A methionine sits in the middle of the site on this target, a YCII-related domain-containing protein from Kribbella. It belongs to a helix, with an acidic loop on one side and a glycine-rich stretch of sheet on the other. A 76-residue minibinder meets this surface with two helices and the loop near its N-terminus.

The target, which may be one domain of the full protein, is: MGKYLVMIYDDEAKWAADDGSVMEQNHKNHQAFVEANGSAVRGGGQLDGSETATSIRSDGNGGYVVTDGVFAETKEVMGGYYIIEAADLDEALAIAKQVPSPMGGVEVRPLVNGG

The starting binder is: QSRNPYSPSAAYLFRSYKRAFKRAKSKKQVRKVWRRMKRMFKATGNYDAFLENYDELKELFKEALEKFEDEEEEEE

Folding the sequences together gives this model.
């Protein structure tokens, strides 16, 4: 058994264009996903938009540089996540394929030491 | 487990529906956004926040309708 991070990536321009109908269906689809896979889901969360991010980097001298925004600029940004437990990667991918991601997709990455 | 960990907060819903009001292209669409917004606040367990902020939300709704003042109101 191991734990896997499922990162949900979004093209935020597509979310900004939504009249609320995709968000409503996405909420229902996430509810259905959690109901179907509740024994495997260990955590999760929906993130706010990338404009709410704050990045912190070491300045090399024991201090920090704090900037508004995401750590790396990308076309699609992380919009949410789940932590799932699975016997192996094949099972983790089978579960992750069920995760709703209408404005992008998902990335699956194992946690070190089974999390 | 009684709660979906992947669920929007009241603040997220506020910002999302402010954008939806701004993008609406008719009185009919504005009213549809209002109905959908209320439904989502209920479905996500945020209806208390909707009620607590009702005056602000209603002002956004009225402002969005005012963009189409010269339109005849369509029957639904």
């Amino acid at each position: 058994m191991g734990k896997y991070l499922v990162m949900i990536y979004d093209d935020e321009a597509k979310w900004a264009a939504d009249d609320g109908s995709v968000m409503e269906q996405n909420h229902k689809n996430h509810q259905a996903f959690v109901e179907a896979n509740g024994s495997a889901v260990r955590g999760g969360g929906q993130l706010d938009g990338s404009e709410t991010a704050t990045s912190i980097r070491s300045d090399g001298n024991g201090g920090y540089v704090v900037t508004d925004g995401v750590f790396a600029e990308t076309k699609e940004v992380m919009g949410g996540y789940y932590i799932i437990e699975a016997a192996d990667l094949d099972e983790a991918l089978a579960i992750a394929k069920q995760v709703p991601s209408p404005m992008g997709g998902v990335e699956v990455r194992p946690l070190v030491n089974g999390g | 487990q009684s709660r979906n960990p992947y669920s929007p907060s009241a603040a997220y819903l506020f910002r999302s529906y402010k954008r939806a009001f701004k993008r609406a292209k008719s009185k009919k669409q504005v009213r549809k956004v209002w109905r959908r917004m209320k439904r989502m606040f209920k479905a996500t367990g945020n209806y208390d926040a909707f009620l607590e902020n009702y005056d602000e939300l209603k002002e956004l709704f009225k402002e969005a309708l005012e963009k189409f003042e010269d339109e005849e109101e369509e029957e639904e």

All structures and effects on binding here are a prediction model's estimates, presumably sensible but never measured.

That methionine is the target's M23, and both binder helices rest against it. The binder's first helix also reaches the target's Q46 and D48, its second runs past the target's D19, E24 and H27, and its opening loop lies over the sheet. Each step makes a substitution in the parent, the best design so far, and is judged against it.

What does Y17→W do in the binder's first helix? It is predicted to be neutral. The tyrosine lies against the target's G20 and M23, while tryptophan touches only M23. Elsewhere, binder Y12 loses its hydrogen bond to the target's Q46, and binder L13 leaves M23. The larger ring seems to be accommodated without adding anything, and the parent stays.

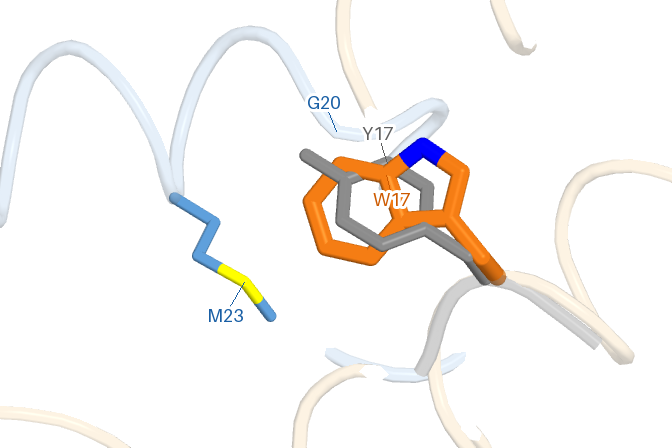
Binder Y17→W beside the target's G20 and M23, with the old side chain in gray, the new one in orange and target residues in blue. The close-ups each come from a single predicted structure, whose polar contacts are dashed; the text goes by what most predictions agree on, which may be fewer bonds.

How does the binder fare with R39→F in its second helix? Predicted binding is weaker. The arginine forms a salt bridge with the target's E24, which an uncharged ring cannot do. The variant has no reliable modelled position on the target, so the lost charge pair is a plausible cause, but there are no new contacts to check it against.

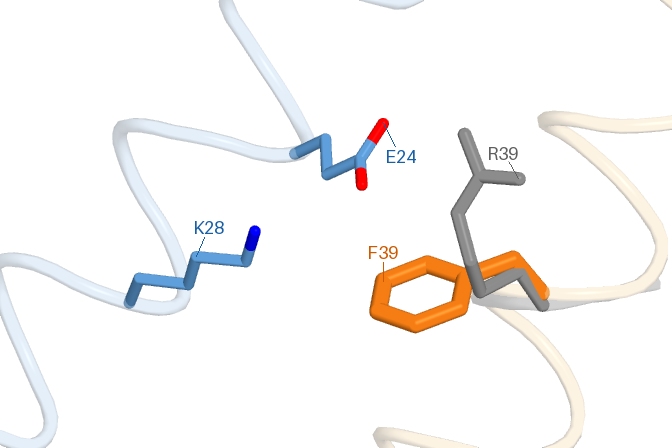
Binder R39→F with the target's E24 and K28.

And what of R39→Y, a ring with a hydroxyl? This substitution is computed to be unfavorable. Tyrosine rests on the target's E24 and K28, but the salt bridge is gone. Binder P5 gains contact with the target's Y82, while hydrogen bonds from binder Y12 to Q46 and from binder R36 to the D19 backbone disappear. Packing against the glutamate appears to be a poor exchange for pairing with its charge.

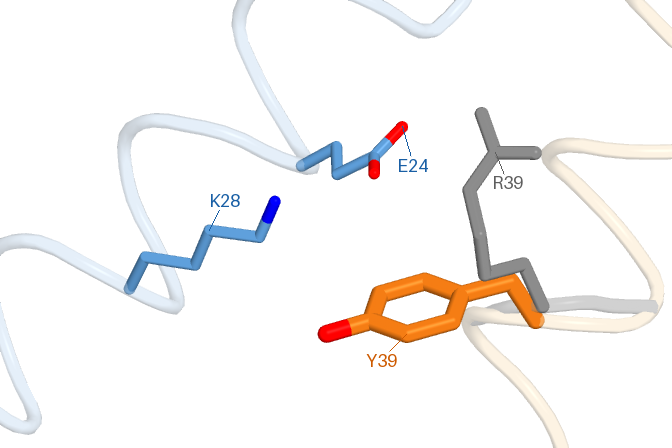
Binder R39→Y with the target's E24 and K28.

What happens when Y6→F takes the hydroxyl off a ring in the binder's opening loop? Computed binding holds about level. Both rings sit among the target's I8, H30, G45, Q46, G80 and Y82, where the glycines presumably leave room for a flat side chain. Nearby, binder N4 gains contact with the target's H30 and a hydrogen bond to the H27 backbone, and binder P5 touches Y82. The hydroxyl looks dispensable, but with no overall gain the parent keeps tyrosine.

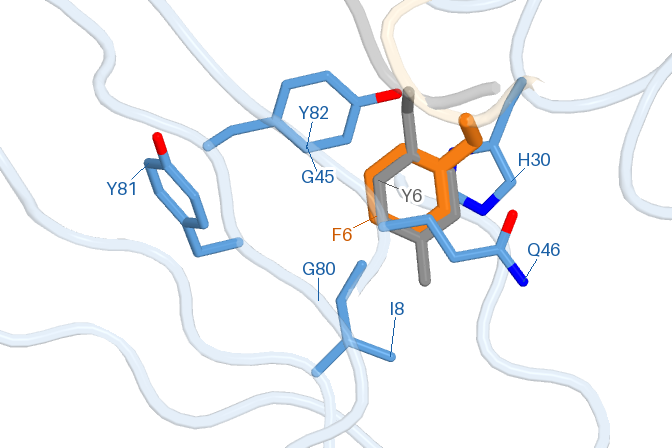
Binder Y6→F among the target's I8, H30, G45, Q46, G80 and Y82.

Where does Y12→K, in the first helix, take the design? Predicted binding is weaker. The tyrosine spans the target's M23 and D48 and hydrogen-bonds to Q46. Lysine instead lies along Q46 and bonds to the L47 backbone, forming no salt bridge with D48. Binder R19 picks up the target's A16, and binder R36 loses its bond to the D19 backbone. A slender, charged chain probably covers this partly nonpolar surface less well than a ring.

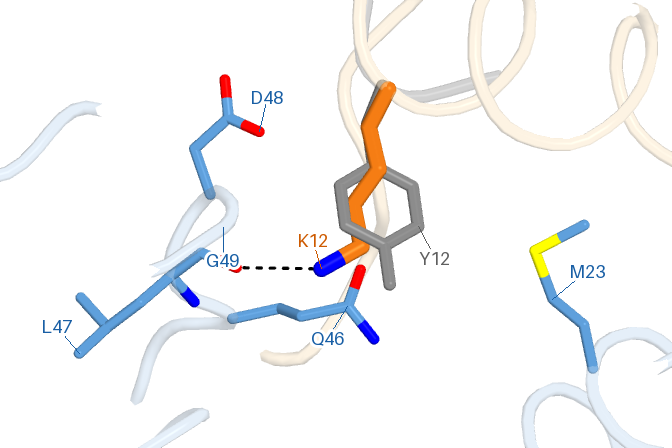
Binder Y12→K near the target's M23, Q46, L47 and D48.

Back in the opening loop, what follows from Y6→S? The substitution is predicted to be deleterious. The model cannot place this variant on the target with confidence. Serine is too small to fill the space between the target's I8, H30 and Y82. Since phenylalanine is tolerated here, the ring is probably what matters, and a hydroxyl alone cannot stand in for it.

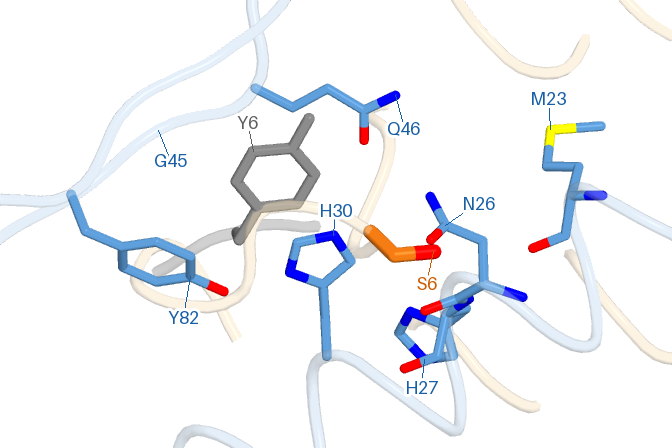
Binder Y6→S, laid onto the earlier design's pose, with target residues including H30, G45, Q46 and Y82.

What is the effect of R36→N in the second helix? Computed binding goes down. The arginine forms salt bridges with the target's D19 and E24, hydrogen-bonds to the D19 backbone and lies across G20 and S21. Asparagine only grazes D19. Binder K32 takes up a salt bridge with D19, yet G20 and S21 lose their cover from position 36, which may account for the drop.

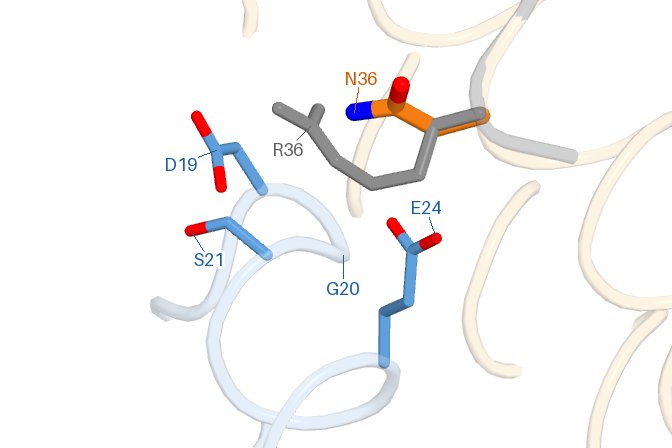
Binder R36→N facing the target's D19, G20, S21 and E24.

How does R15→Q play out in the first helix? It is computed to be unfavorable. Arginine pairs with the target's D48, whereas the shorter, uncharged glutamine makes no lasting contact with the target. No other contact changes, so the salt bridge is the likely explanation.

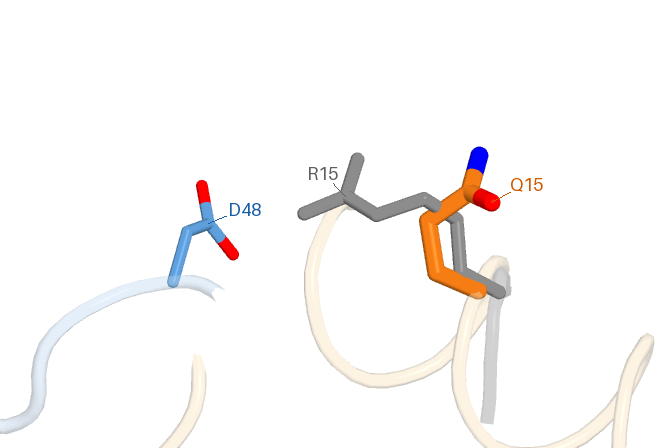
Binder R15→Q opposite the target's D48.

One position along, what does S16→Q bring? Predicted binding is essentially unchanged. Glutamine touches the target's M23, as serine does. Binder Y6 gains a hydrogen bond to the target's G79 backbone, and binder Y12 loses its own to Q46. There seems to be room for a longer side chain, but no reward for it.

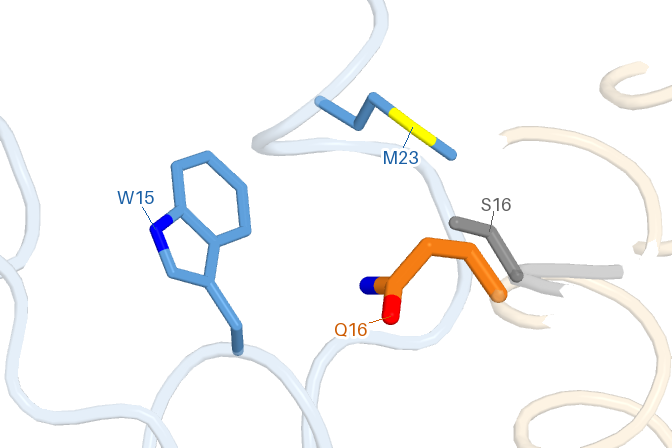
Binder S16→Q beside the target's W15 and M23.

What about a ring at that position, with S16→H? This step is predicted to be neutral. Histidine keeps the contact with the target's M23, extends to W15 and D18, and hydrogen-bonds to D18. Meanwhile binder Y12 and R36 lose their hydrogen bonds to Q46 and the D19 backbone. Gains and losses may cancel, a reminder that a busier side chain need not improve the whole interface. Serine remains in the parent.

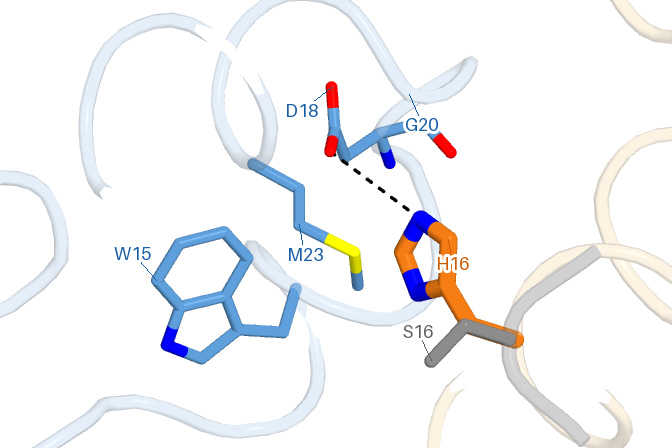
Binder S16→H with the target's W15, D18, G20 and M23.

What comes of R36→I, a branched, nonpolar side chain in the second helix? Predicted binding is stronger, and this variant becomes the parent. Isoleucine gives up the arginine's salt bridges and hydrogen bond but packs against the target's G20, S21 and E24. Binder K32 settles against D19 and forms a salt bridge with it, while binder L13 loses touch with M23.

The comparison with asparagine is instructive. Both variants bring K32 to D19, so that salt bridge alone cannot explain the gain. Only isoleucine also covers G20 and S21, which suggests that position 36 is best used for compact packing while a neighbor supplies the charge.

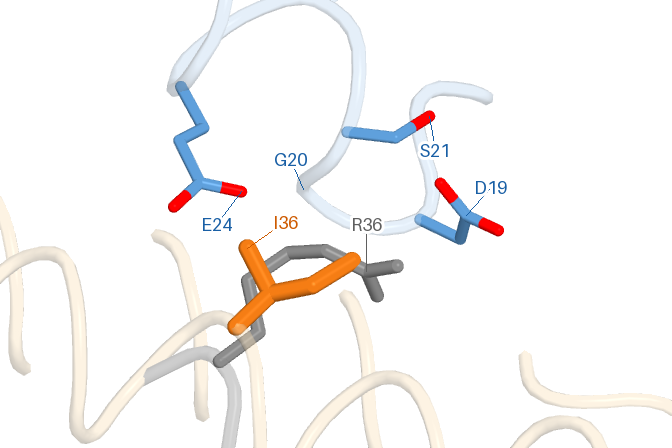
Binder R36→I facing the target's D19, G20, S21 and E24.

With I36 in place, what does Y17→F do in the first helix? Computed binding goes up, and F17 joins I36 in the parent. Phenylalanine touches the target's G20 and M23 just as tyrosine does, so the contacts do not explain the gain. Perhaps a hydroxyl with no hydrogen-bond partner on the target is a small burden in this nonpolar spot. Tryptophan, tested in the earlier parent, lacks the G20 contact and brings no benefit, so ring shape may matter too.

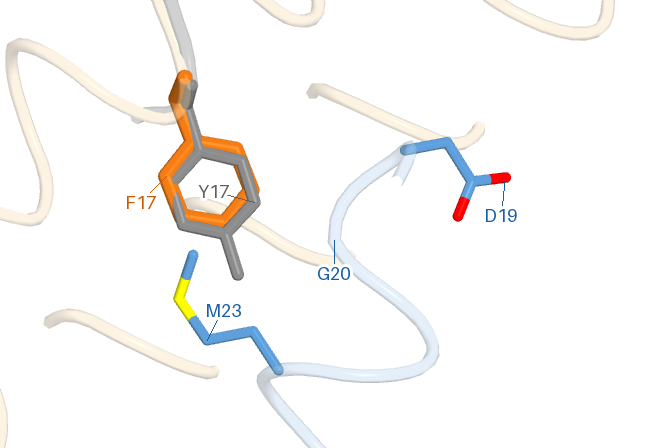
Binder Y17→F near the target's D19, G20 and M23.

What does E76→D change at the binder's C-terminus? The substitution is predicted to be neutral. Neither acid has a persistent contact with the target, as is common for a charged tail. Binder N4 gains contact with the target's H30, at the opposite end of the chain, but the parent is unchanged.

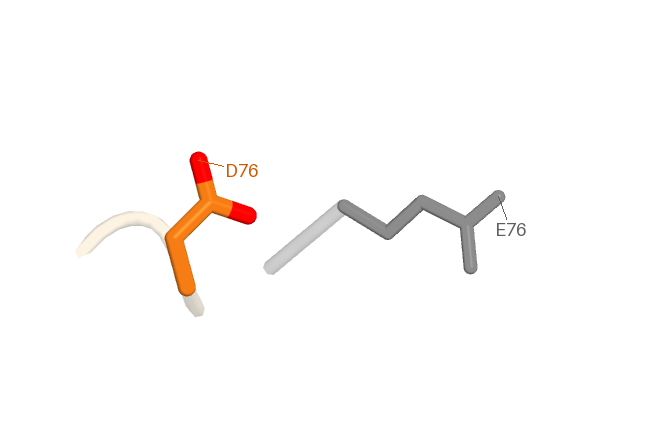
Binder E76→D, with the old binder laid onto the new pose and no target residue near enough to draw.

And near the N-terminus, what about R3→H? Computed binding stays much the same. Arginine and histidine each only brush the target's V34. A residue this peripheral probably has little influence, and R3 stays.

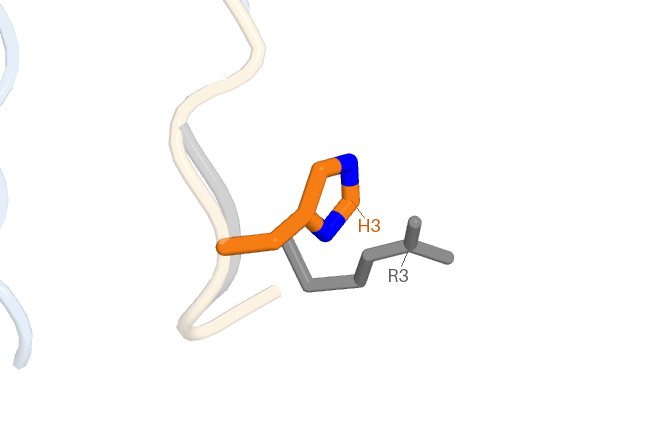
Binder R3→H, with no target residue near enough to draw.

How does R39→F behave now that the parent carries F17 and I36? It is computed to be unfavorable here as well. This time the ring can be placed, against the target's E24 and K28, but it still forfeits the salt bridge to E24. A hydrogen bond that this parent makes from binder Y6 to the target's G79 backbone also goes. Every aromatic replacement tried points to a need for positive charge at position 39.

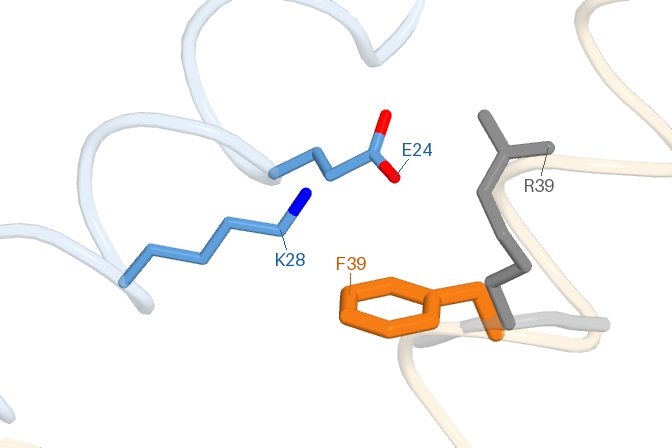
Binder R39→F in the parent carrying F17 and I36, with the target's E24 and K28.

What happens with V33→L, one carbon added in the second helix? Predicted binding is much weaker. Valine just skims the target's D19, whereas leucine presses against it. Around it, binder F17 loses the target's G20, binder A20 loses D19 and binder R23 loses A17. Farther off, binder P5 gains the target's G43, and binder Y12 packs on and hydrogen-bonds to Q46. The longer side chain may act as a wedge, holding the target's acidic loop away from the binder's first helix. The parent keeps valine.

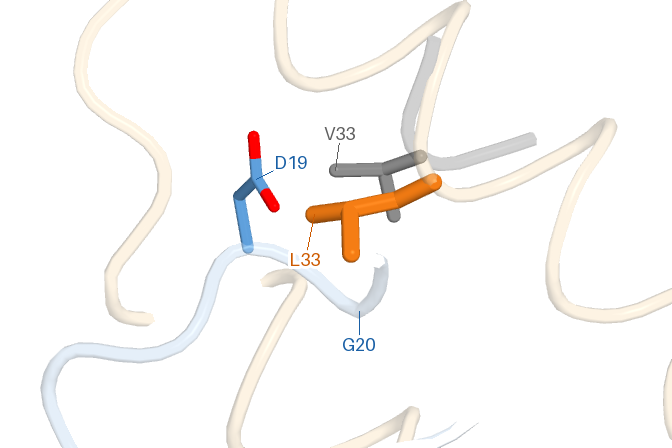
Binder V33→L beside the target's D19 and G20.

What does N4→L do in the opening loop? It is predicted to be beneficial, and the variant becomes the parent. Asparagine rests on the target's Q31, and leucine keeps that contact while reaching V34, a natural partner for a nonpolar side chain. Binder Y12 regains its hydrogen bond to the target's Q46, and binder Y6 loses its bond to the G79 backbone. Those bonds also come and go in neutral steps, so the added packing is the likelier cause.

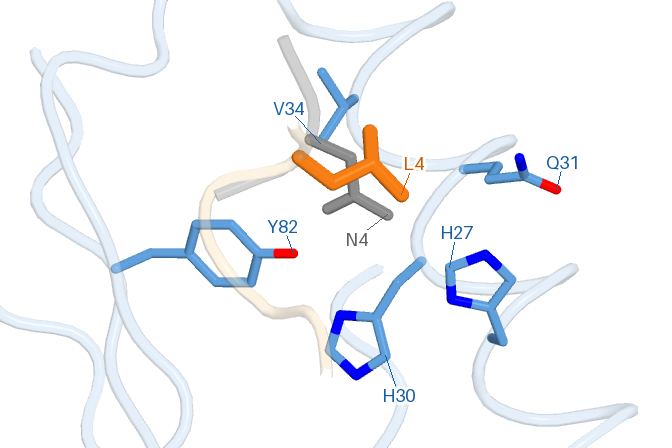
Binder N4→L with the target's H27, H30, Q31, V34 and Y82.

The best design carries N4→L/Y17→F/R36→I. Its predicted binding is far stronger than that of the starting binder, and its interface is modelled with confidence.

Its sequence is: QSRLPYSPSAAYLFRSFKRAFKRAKSKKQVRKVWRIMKRMFKATGNYDAFLENYDELKELFKEALEKFEDEEEEEE

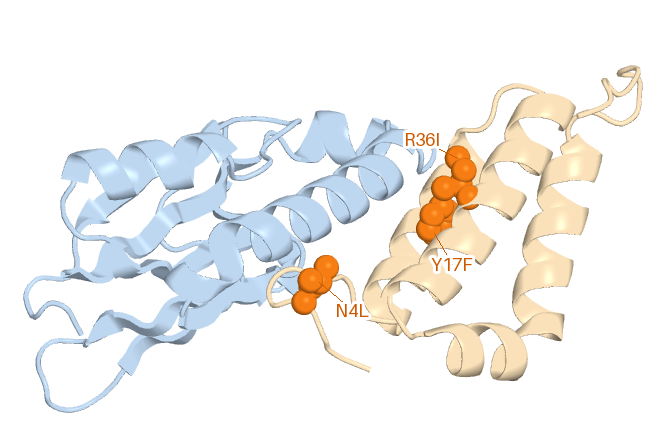
The whole final complex, with the target in pale blue, the binder in pale orange and the side chains that differ from the start as orange spheres.

For this target, the predictions favor well-fitted nonpolar side chains with positive charges beside them. Binder position 6 needs an aromatic ring, tyrosine or phenylalanine, among the target's I8, H30 and Y82, and position 4 does well with leucine against Q31 and V34. Around the target's G20 and M23, the preferred residues are phenylalanine at binder position 17 and isoleucine at 36, with tyrosine at 12 reaching Q46 and D48. Binder M40 also lies across M23, E24 and H27, though it is never varied.

The target's acids are best met by binder R15 at D48 and R39 at E24, while binder K32 pairs with D19 once R36 is replaced. The predictions argue against removing the charge at binder positions 15 or 39, swapping the ring at 6 for serine or the ring at 12 for lysine, placing a short polar residue at 36, and above all enlarging V33 to leucine. Binder positions 3, 16 and 76 accept the substitutions tried with little computed effect.